# Binder mutations against the Treponema UPF0178 protein TresaDRAFT_1418

The target is the UPF0178 protein TresaDRAFT_1418 from Treponema.

Target sequence: MHKLKIWIDADSAPVLMRRSAAEISSRNKCAVVFVANREIPTENAAEMVVCGEGKDEADNYIIRNASKNDIAITRDILFAERLVEKGITAMNDRGTVFTKDNIQDRLLERSMSMNLAEIGLGSKKKSTYGEKELKKFAATFEAELLRHIAAETYGYTL

Starting minibinder sequence: MYDFKAMTRKERRAVAKEEFLEALENLIDLVDEHLEENGPDDLSDEQWNEIIDAARDVSVAYIAILR

Predicted starting complex, target first:
Amino acid sequence: MHKLKIWIDADSAPVLMRRSAAEISSRNKCAVVFVANREIPTENAAEMVVCGEGKDEADNYIIRNASKNDIAITRDILFAERLVEKGITAMNDRGTVFTKDNIQDRLLERSMSMNLAEIGLGSKKKSTYGEKELKKFAATFEAELLRHIAAETYGYTL
Amino acid sequence: MYDFKAMTRKERRAVAKEEFLEALENLIDLVDEHLEENGPDDLSDEQWNEIIDAARDVSVAYIAILR
């Protein structure tokens, strides 16, 4: 069992995504921790952490407990920014790995979407989460996981 | 057990190259053994998991070589 952990912000995680993350992590002998404001079914050896319903309680728990070689999965771009600033790898449910270079573009996209929605011009339909999205997530996640396993195994930093 | 934190980058890469070759030999031996017992369509889930674990070891060493 590797020492690195996978942290899943599970309050808004698609079922397909969190199952895939747990399965990939288990296959690679890595522990996964679901963090949410309610108990969520955990498969295999995934740990479940239930936080209070405060806006930032799950985020704060992950920030407090994650090590630098861990991976966090979240849909919350503001939380992802906190992770990136702390040097913790953050990615979303669609296979995007957040970096210092790309985080500002993502924050701008979020701001523009919120502004358009406020004035009734949200032209994009709600996105769906199916096999196409899952395949992209799984490929990106396993590649990141192997990079982190190599860093742990051979004693270097990412 | 190696103390990678005390090693230079060149030293770590040299160890990773040695472990890559050892992992590759182990993968080859394991595949040969299982295919002698069964064809590729007849491998059990346990046999496939052993092959996948060995392939992961090769992949992890490869990634470290490139670092």

All structures and effects on binding described here are computed rather than measured, and may be mistaken.

## Trial 1: Asp53Glu and Ala61Gly

Together, Asp53Glu and Ala61Gly in the binder's second helix are predicted to diminish binding sharply. In the starting design, Asp53 forms a salt bridge with target Lys29, and Ala61 grazes target Tyr154. The variant cannot be placed reliably on the target. A longer acid might misalign the salt bridge, and glycine might loosen the helix, but their effects cannot be separated. The starting design remains the baseline.

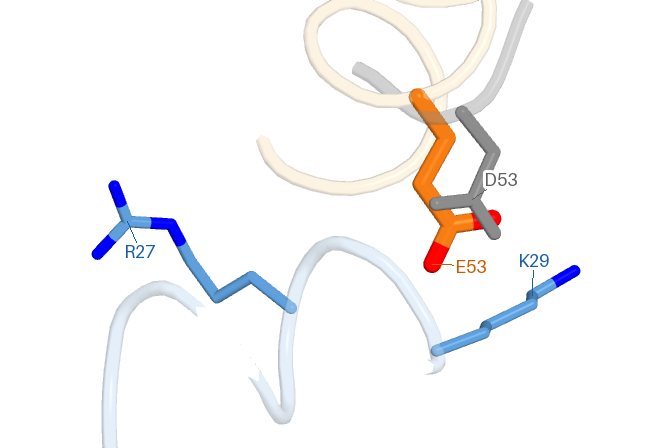
Asp53Glu near target Arg27 and Lys29, with the old side chain in gray, the new one in orange and target residues in blue. The close-ups each come from a single predicted structure, whose polar contacts are dashed; the text goes by what most predictions agree on, which may be fewer bonds.

## Trial 2: Glu19Tyr

Glu19Tyr, in the binder's first helix, is predicted to be neutral. Glutamate both lies against target Tyr154 and hydrogen-bonds to it, whereas tyrosine keeps only the packing. Binder Phe4 also loses contact with target Gly155. The hydrogen bond appears dispensable, at least when packing remains. The baseline keeps Glu19.

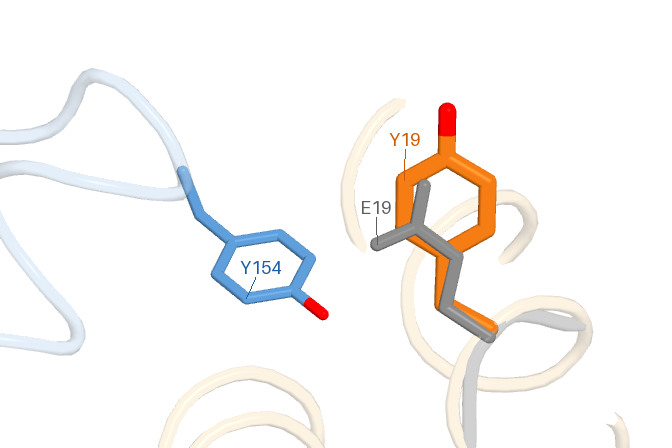
Glu19Tyr beside target Tyr154.

## Trial 3: Ile63Val

In the binder's second helix, Ile63Val is predicted to be deleterious. Isoleucine rests against target Leu146 and Ala150, and the valine variant has no dependable binding pose. Valine is similarly branched but one carbon smaller, so it may cover this nonpolar patch less fully. Ile63 stays.

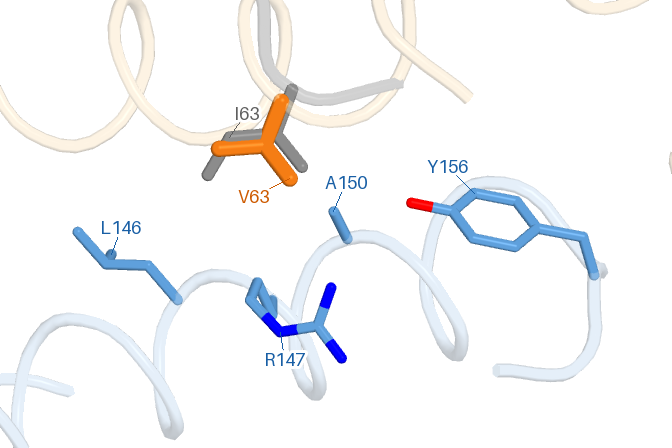
Ile63Val with target Leu146, Arg147, Ala150 and Tyr156.

## Trial 4: Arg12Glu

The charge reversal Arg12Glu, in the binder's first helix, is predicted to be strongly deleterious. Arginine lies against target Tyr154 and Tyr156, and its long chain and flat, positive tip generally suit aromatic rings. A shorter, negative glutamate probably cannot stand in for it, although the variant's placement is too uncertain to read contacts from. The mutation is dropped.

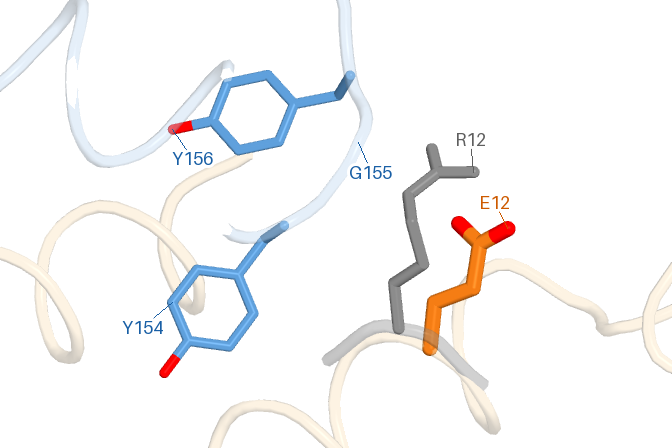
Arg12Glu, with the variant overlaid on the baseline pose, near target Tyr154, Gly155 and Tyr156.

## Trial 5: Arg56Tyr

Arg56Tyr, in the binder's second helix, is predicted to diminish binding greatly. Arginine hydrogen-bonds to target Asn28 and the backbone of target Arg27, while packing against Asn28 and Leu146. No trustworthy pose emerges with tyrosine. A rigid ring plausibly lacks the flexible reach and hydrogen-bond donors that let arginine span these separate stretches of the target. The baseline is unchanged.

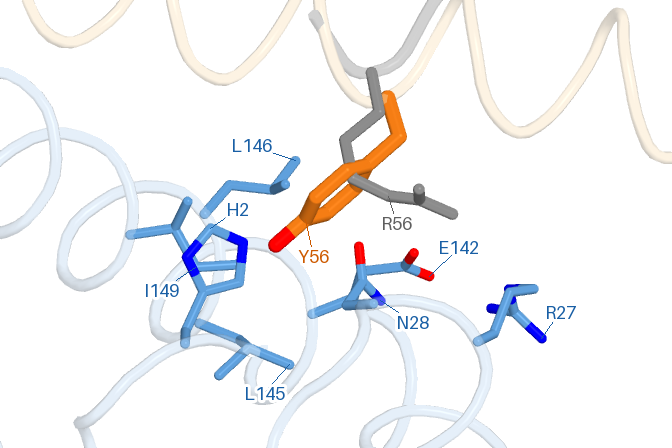
Arg56Tyr, with the variant superimposed on the baseline pose, among target residues including Arg27, Asn28 and Leu146.

## Trial 6: Ala64Val

Late in the binder's second helix, Ala64Val is predicted to diminish binding. The alanine methyl group sits against target Tyr154, while the variant's position on the target is uncertain. Valine may crowd the ring, and its branched side chain is also less suited to a helix. Ala64 is retained.

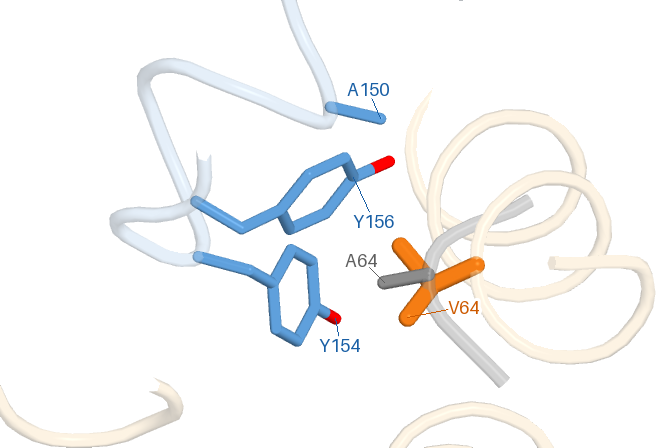
Ala64Val alongside target Ala150, Tyr154 and Tyr156.

## Trial 7: Arg67Asn

Arg67Asn, at the binder's C-terminus, is predicted to boost binding. Arginine contacts target Tyr156 and Leu158 and hydrogen-bonds to the backbone of target Thr157. Asparagine keeps only the packing against Tyr156, so the contacts do not explain the gain. One possibility is that holding a long, flexible side chain against the target's tail costs more than it returns. Asn67 enters the baseline.

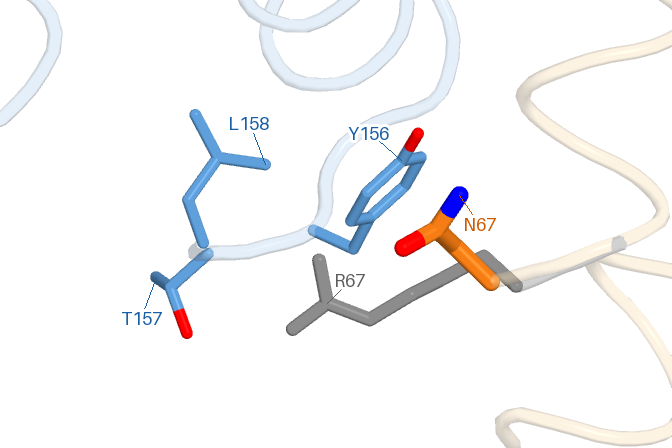
Arg67Asn next to target Tyr156, Thr157 and Leu158.

## Trial 8: Phe4Leu

In the binder's N-terminal loop, Phe4Leu is predicted to be deleterious. The baseline phenylalanine leans on target Tyr154 and Gly155, but leucine makes no lasting contact with the target. Hydrophobic character alone seems insufficient here, and the reach and flat face of the ring may be what counts. Phe4 stays.

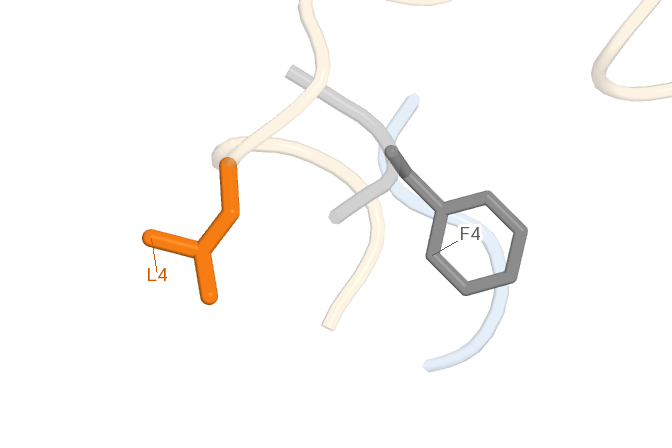
Phe4Leu, with the previous binder overlaid on the new pose and no target residue close enough to draw.

## Trial 9: Ile52Tyr

Ile52Tyr, in the binder's second helix, is predicted to be beneficial. Isoleucine has no persistent partner on the target. Tyrosine packs against target Arg27 and Asn28 and hydrogen-bonds to Asn28 and Glu142. The gain could come from those contacts or, more generally, from replacing a purely hydrophobic side chain beside a polar patch. Tyr52 is carried forward with Asn67.

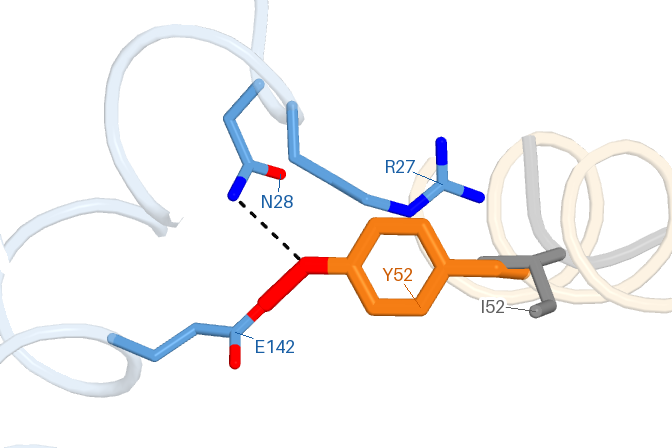
Ile52Tyr with target Arg27, Asn28 and Glu142.

## Trial 10: Asn49Ser

Asn49Ser, earlier in the same binder helix, is predicted to leave binding about the same. Neither asparagine nor serine engages the target consistently, which fits a position where one small polar residue can replace another. The baseline keeps Asn49.

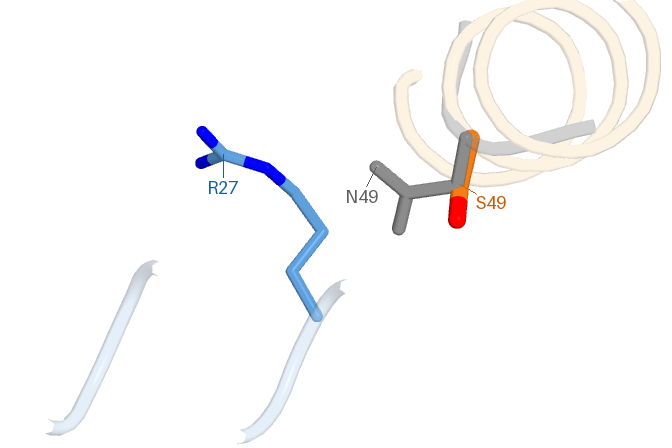
Asn49Ser shown with target Arg27.

## Trial 11: Arg56Glu

Reversing a charge in the binder's second helix with Arg56Glu is predicted to diminish binding. Glutamate still touches target Leu146, but gives up arginine's packing against Asn28 and its hydrogen bonds to Asn28 and the Arg27 backbone. Binder Tyr52 also loses its packing against target Arg27 and its hydrogen bonds to Asn28 and Glu142.

The mutation does remove a positive charge close to target Lys29, and binder Asp53 gains a salt bridge to that lysine. These changes apparently fail to offset the losses, and Arg56 stays.

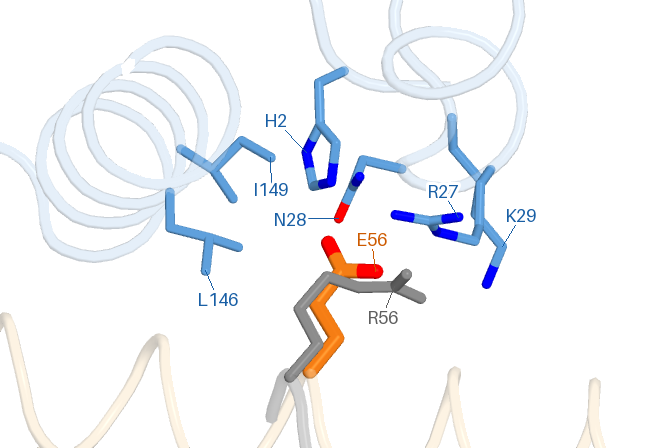
Arg56Glu among target residues including Arg27, Asn28, Lys29 and Leu146.

## Trial 12: Phe4Ser and Tyr52Trp

Pairing Phe4Ser in the binder's N-terminal loop with Tyr52Trp in its second helix is predicted to be deleterious. Phe4 packs against target Thr153 and Tyr154 in this baseline, whereas serine holds no stable contact. Tryptophan still meets target Arg27 but lacks tyrosine's interactions with Asn28 and Glu142. The Phe4Leu result makes the missing Phe4 ring a plausible cause, though either mutation could contribute. Neither is kept.

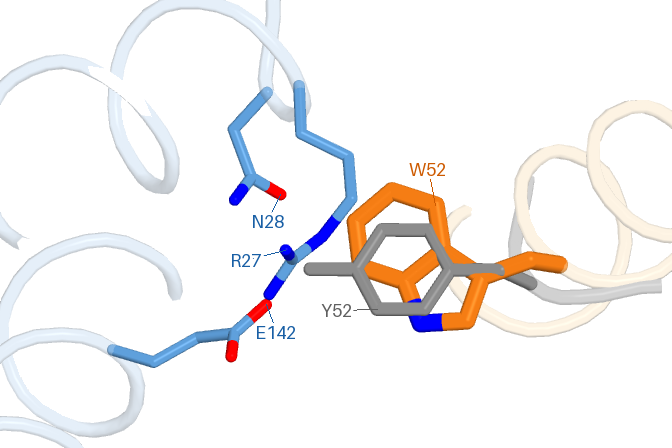
Tyr52Trp near target Arg27, Asn28 and Glu142.

## Trial 13: Ala61Trp

Ala61Trp, in the binder's second helix, is predicted to be severely deleterious. Alanine only brushes target Tyr154, and the tryptophan variant yields no reliable pose. Light contact need not mean spare room: the large indole may collide with the target or disturb the binder's own fold. Ala61 remains.

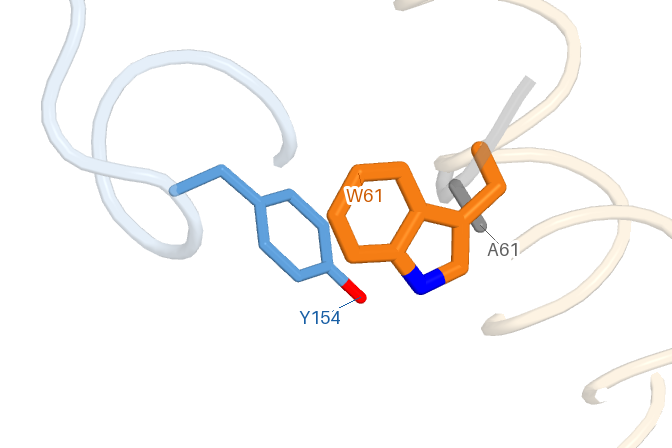
Ala61Trp beside target Tyr154.

## Trial 14: Tyr52Gln

Tyr52Gln, also in the binder's second helix, is predicted to be roughly neutral. Tyrosine's packing and its hydrogen bonds to target Asn28 and Glu142 give way to a glancing contact with target Arg27. Binder Arg56 loses its hydrogen bond to Asn28 as well.

The contacts do not account for this tolerance. It suggests that the predicted benefit of Ile52Tyr may owe more to replacing isoleucine with a side chain bearing a polar group than to any particular bond. The baseline retains Tyr52.

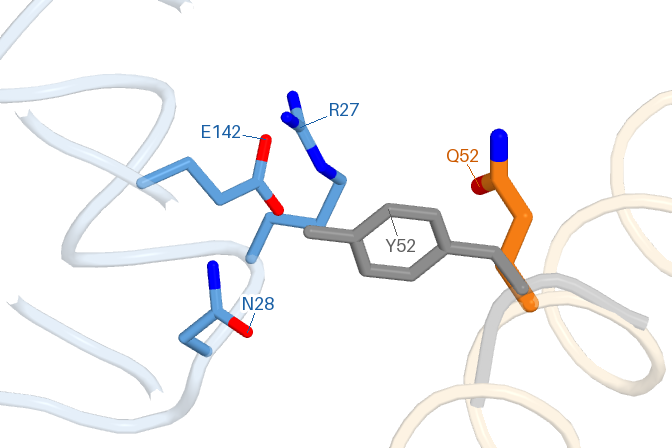
Tyr52Gln alongside target Arg27, Asn28 and Glu142.

## Trial 15: Glu19Leu and Leu66Asn

Glu19Leu in the binder's first helix and Leu66Asn at the end of its second are together predicted to boost binding. Leu19 keeps the packing against target Tyr154 without glutamate's hydrogen bond. Neither residue at binder position 66 has a sustained contact with the target.

Leucine may suit the ring while avoiding the cost of partly burying a charge, and Asn66 may remove exposed hydrophobic surface. However, Glu19Tyr also removes that charge and is predicted to be neutral, and neither new mutation is tried alone, so the credit belongs to the pair. Both join the baseline.

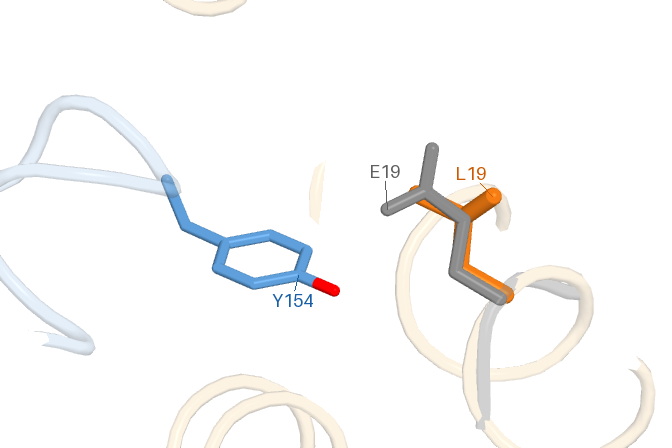
Glu19Leu next to target Tyr154.

## Trial 16: Ala16Phe and Ile63Phe

The combination of Ala16Phe and Ile63Phe, in the binder's first and second helices respectively, is predicted to diminish binding steeply. Phe16 contacts target Tyr154, as alanine does. Phe63 keeps isoleucine's contacts with target Leu146 and Arg147 but loses Ala150. Binder Arg12 also comes away from target Tyr154 and Tyr156. The added bulk may push Arg12 aside or spoil the fit along the target helix, and the blame cannot be assigned to either mutation alone. Both are dropped.

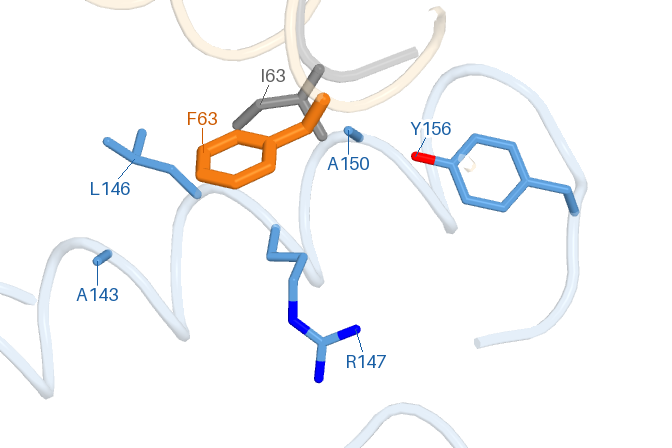
Ile63Phe with target Ala143, Leu146, Arg147, Ala150 and Tyr156.

## The design with Glu19Leu, Ile52Tyr, Leu66Asn and Arg67Asn

The best design overall is the baseline set in trial 15. Its four mutations together are predicted to boost binding greatly over the starting design, and its interface is modelled with confidence.

Final sequence: MYDFKAMTRKERRAVAKELFLEALENLIDLVDEHLEENGPDDLSDEQWNEIYDAARDVSVAYIAINN

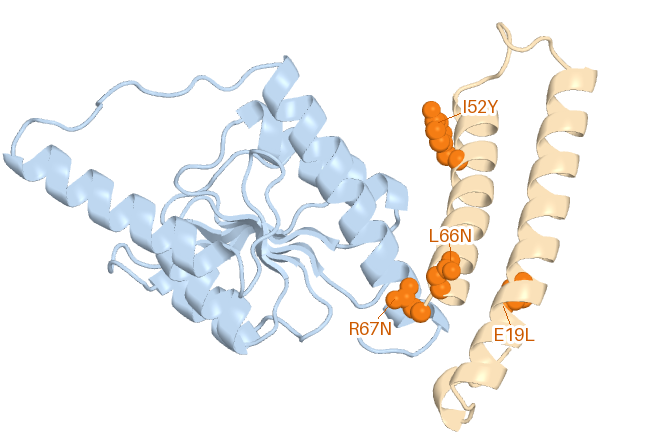
The whole final complex, with the target in pale blue, the binder in pale orange and side chains that differ from the start as orange spheres.

## What this target wants from a binder

The predictions favor a binder that surrounds target Tyr154, here with Phe4, Arg12, Ala16, Leu19, Val60 and Ala64. They prefer an aromatic ring at binder position 4 and arginine over an acid at 12, where it also reaches target Tyr156. Position 19 needs no hydrogen bond, and the best design pairs leucine there with Asn66. Binder Val60 and Ile63 cover the nonpolar helix face formed by target Leu146, Ile149 and Ala150. Isoleucine is favored over valine at 63, while position 60 is untested.

At the polar side of the site, the predictions favor binder Arg56, which hydrogen-bonds to target Asn28 and the Arg27 backbone, with binder Asp53 nearby to pair with target Lys29. Tyrosine and glutamine serve about equally at binder position 52, and the shorter, uncharged asparagine is preferred to arginine at 67.

The changes to avoid, on these predictions, are removing the binder's Phe4 ring, shortening Ile63, making Arg12 or Arg56 acidic, putting tyrosine at 56, and enlarging Ala61 or Ala64. Asp53Glu with Ala61Gly, and Ala16Phe with Ile63Phe, are strongly disfavored as pairs, though their individual effects remain unknown.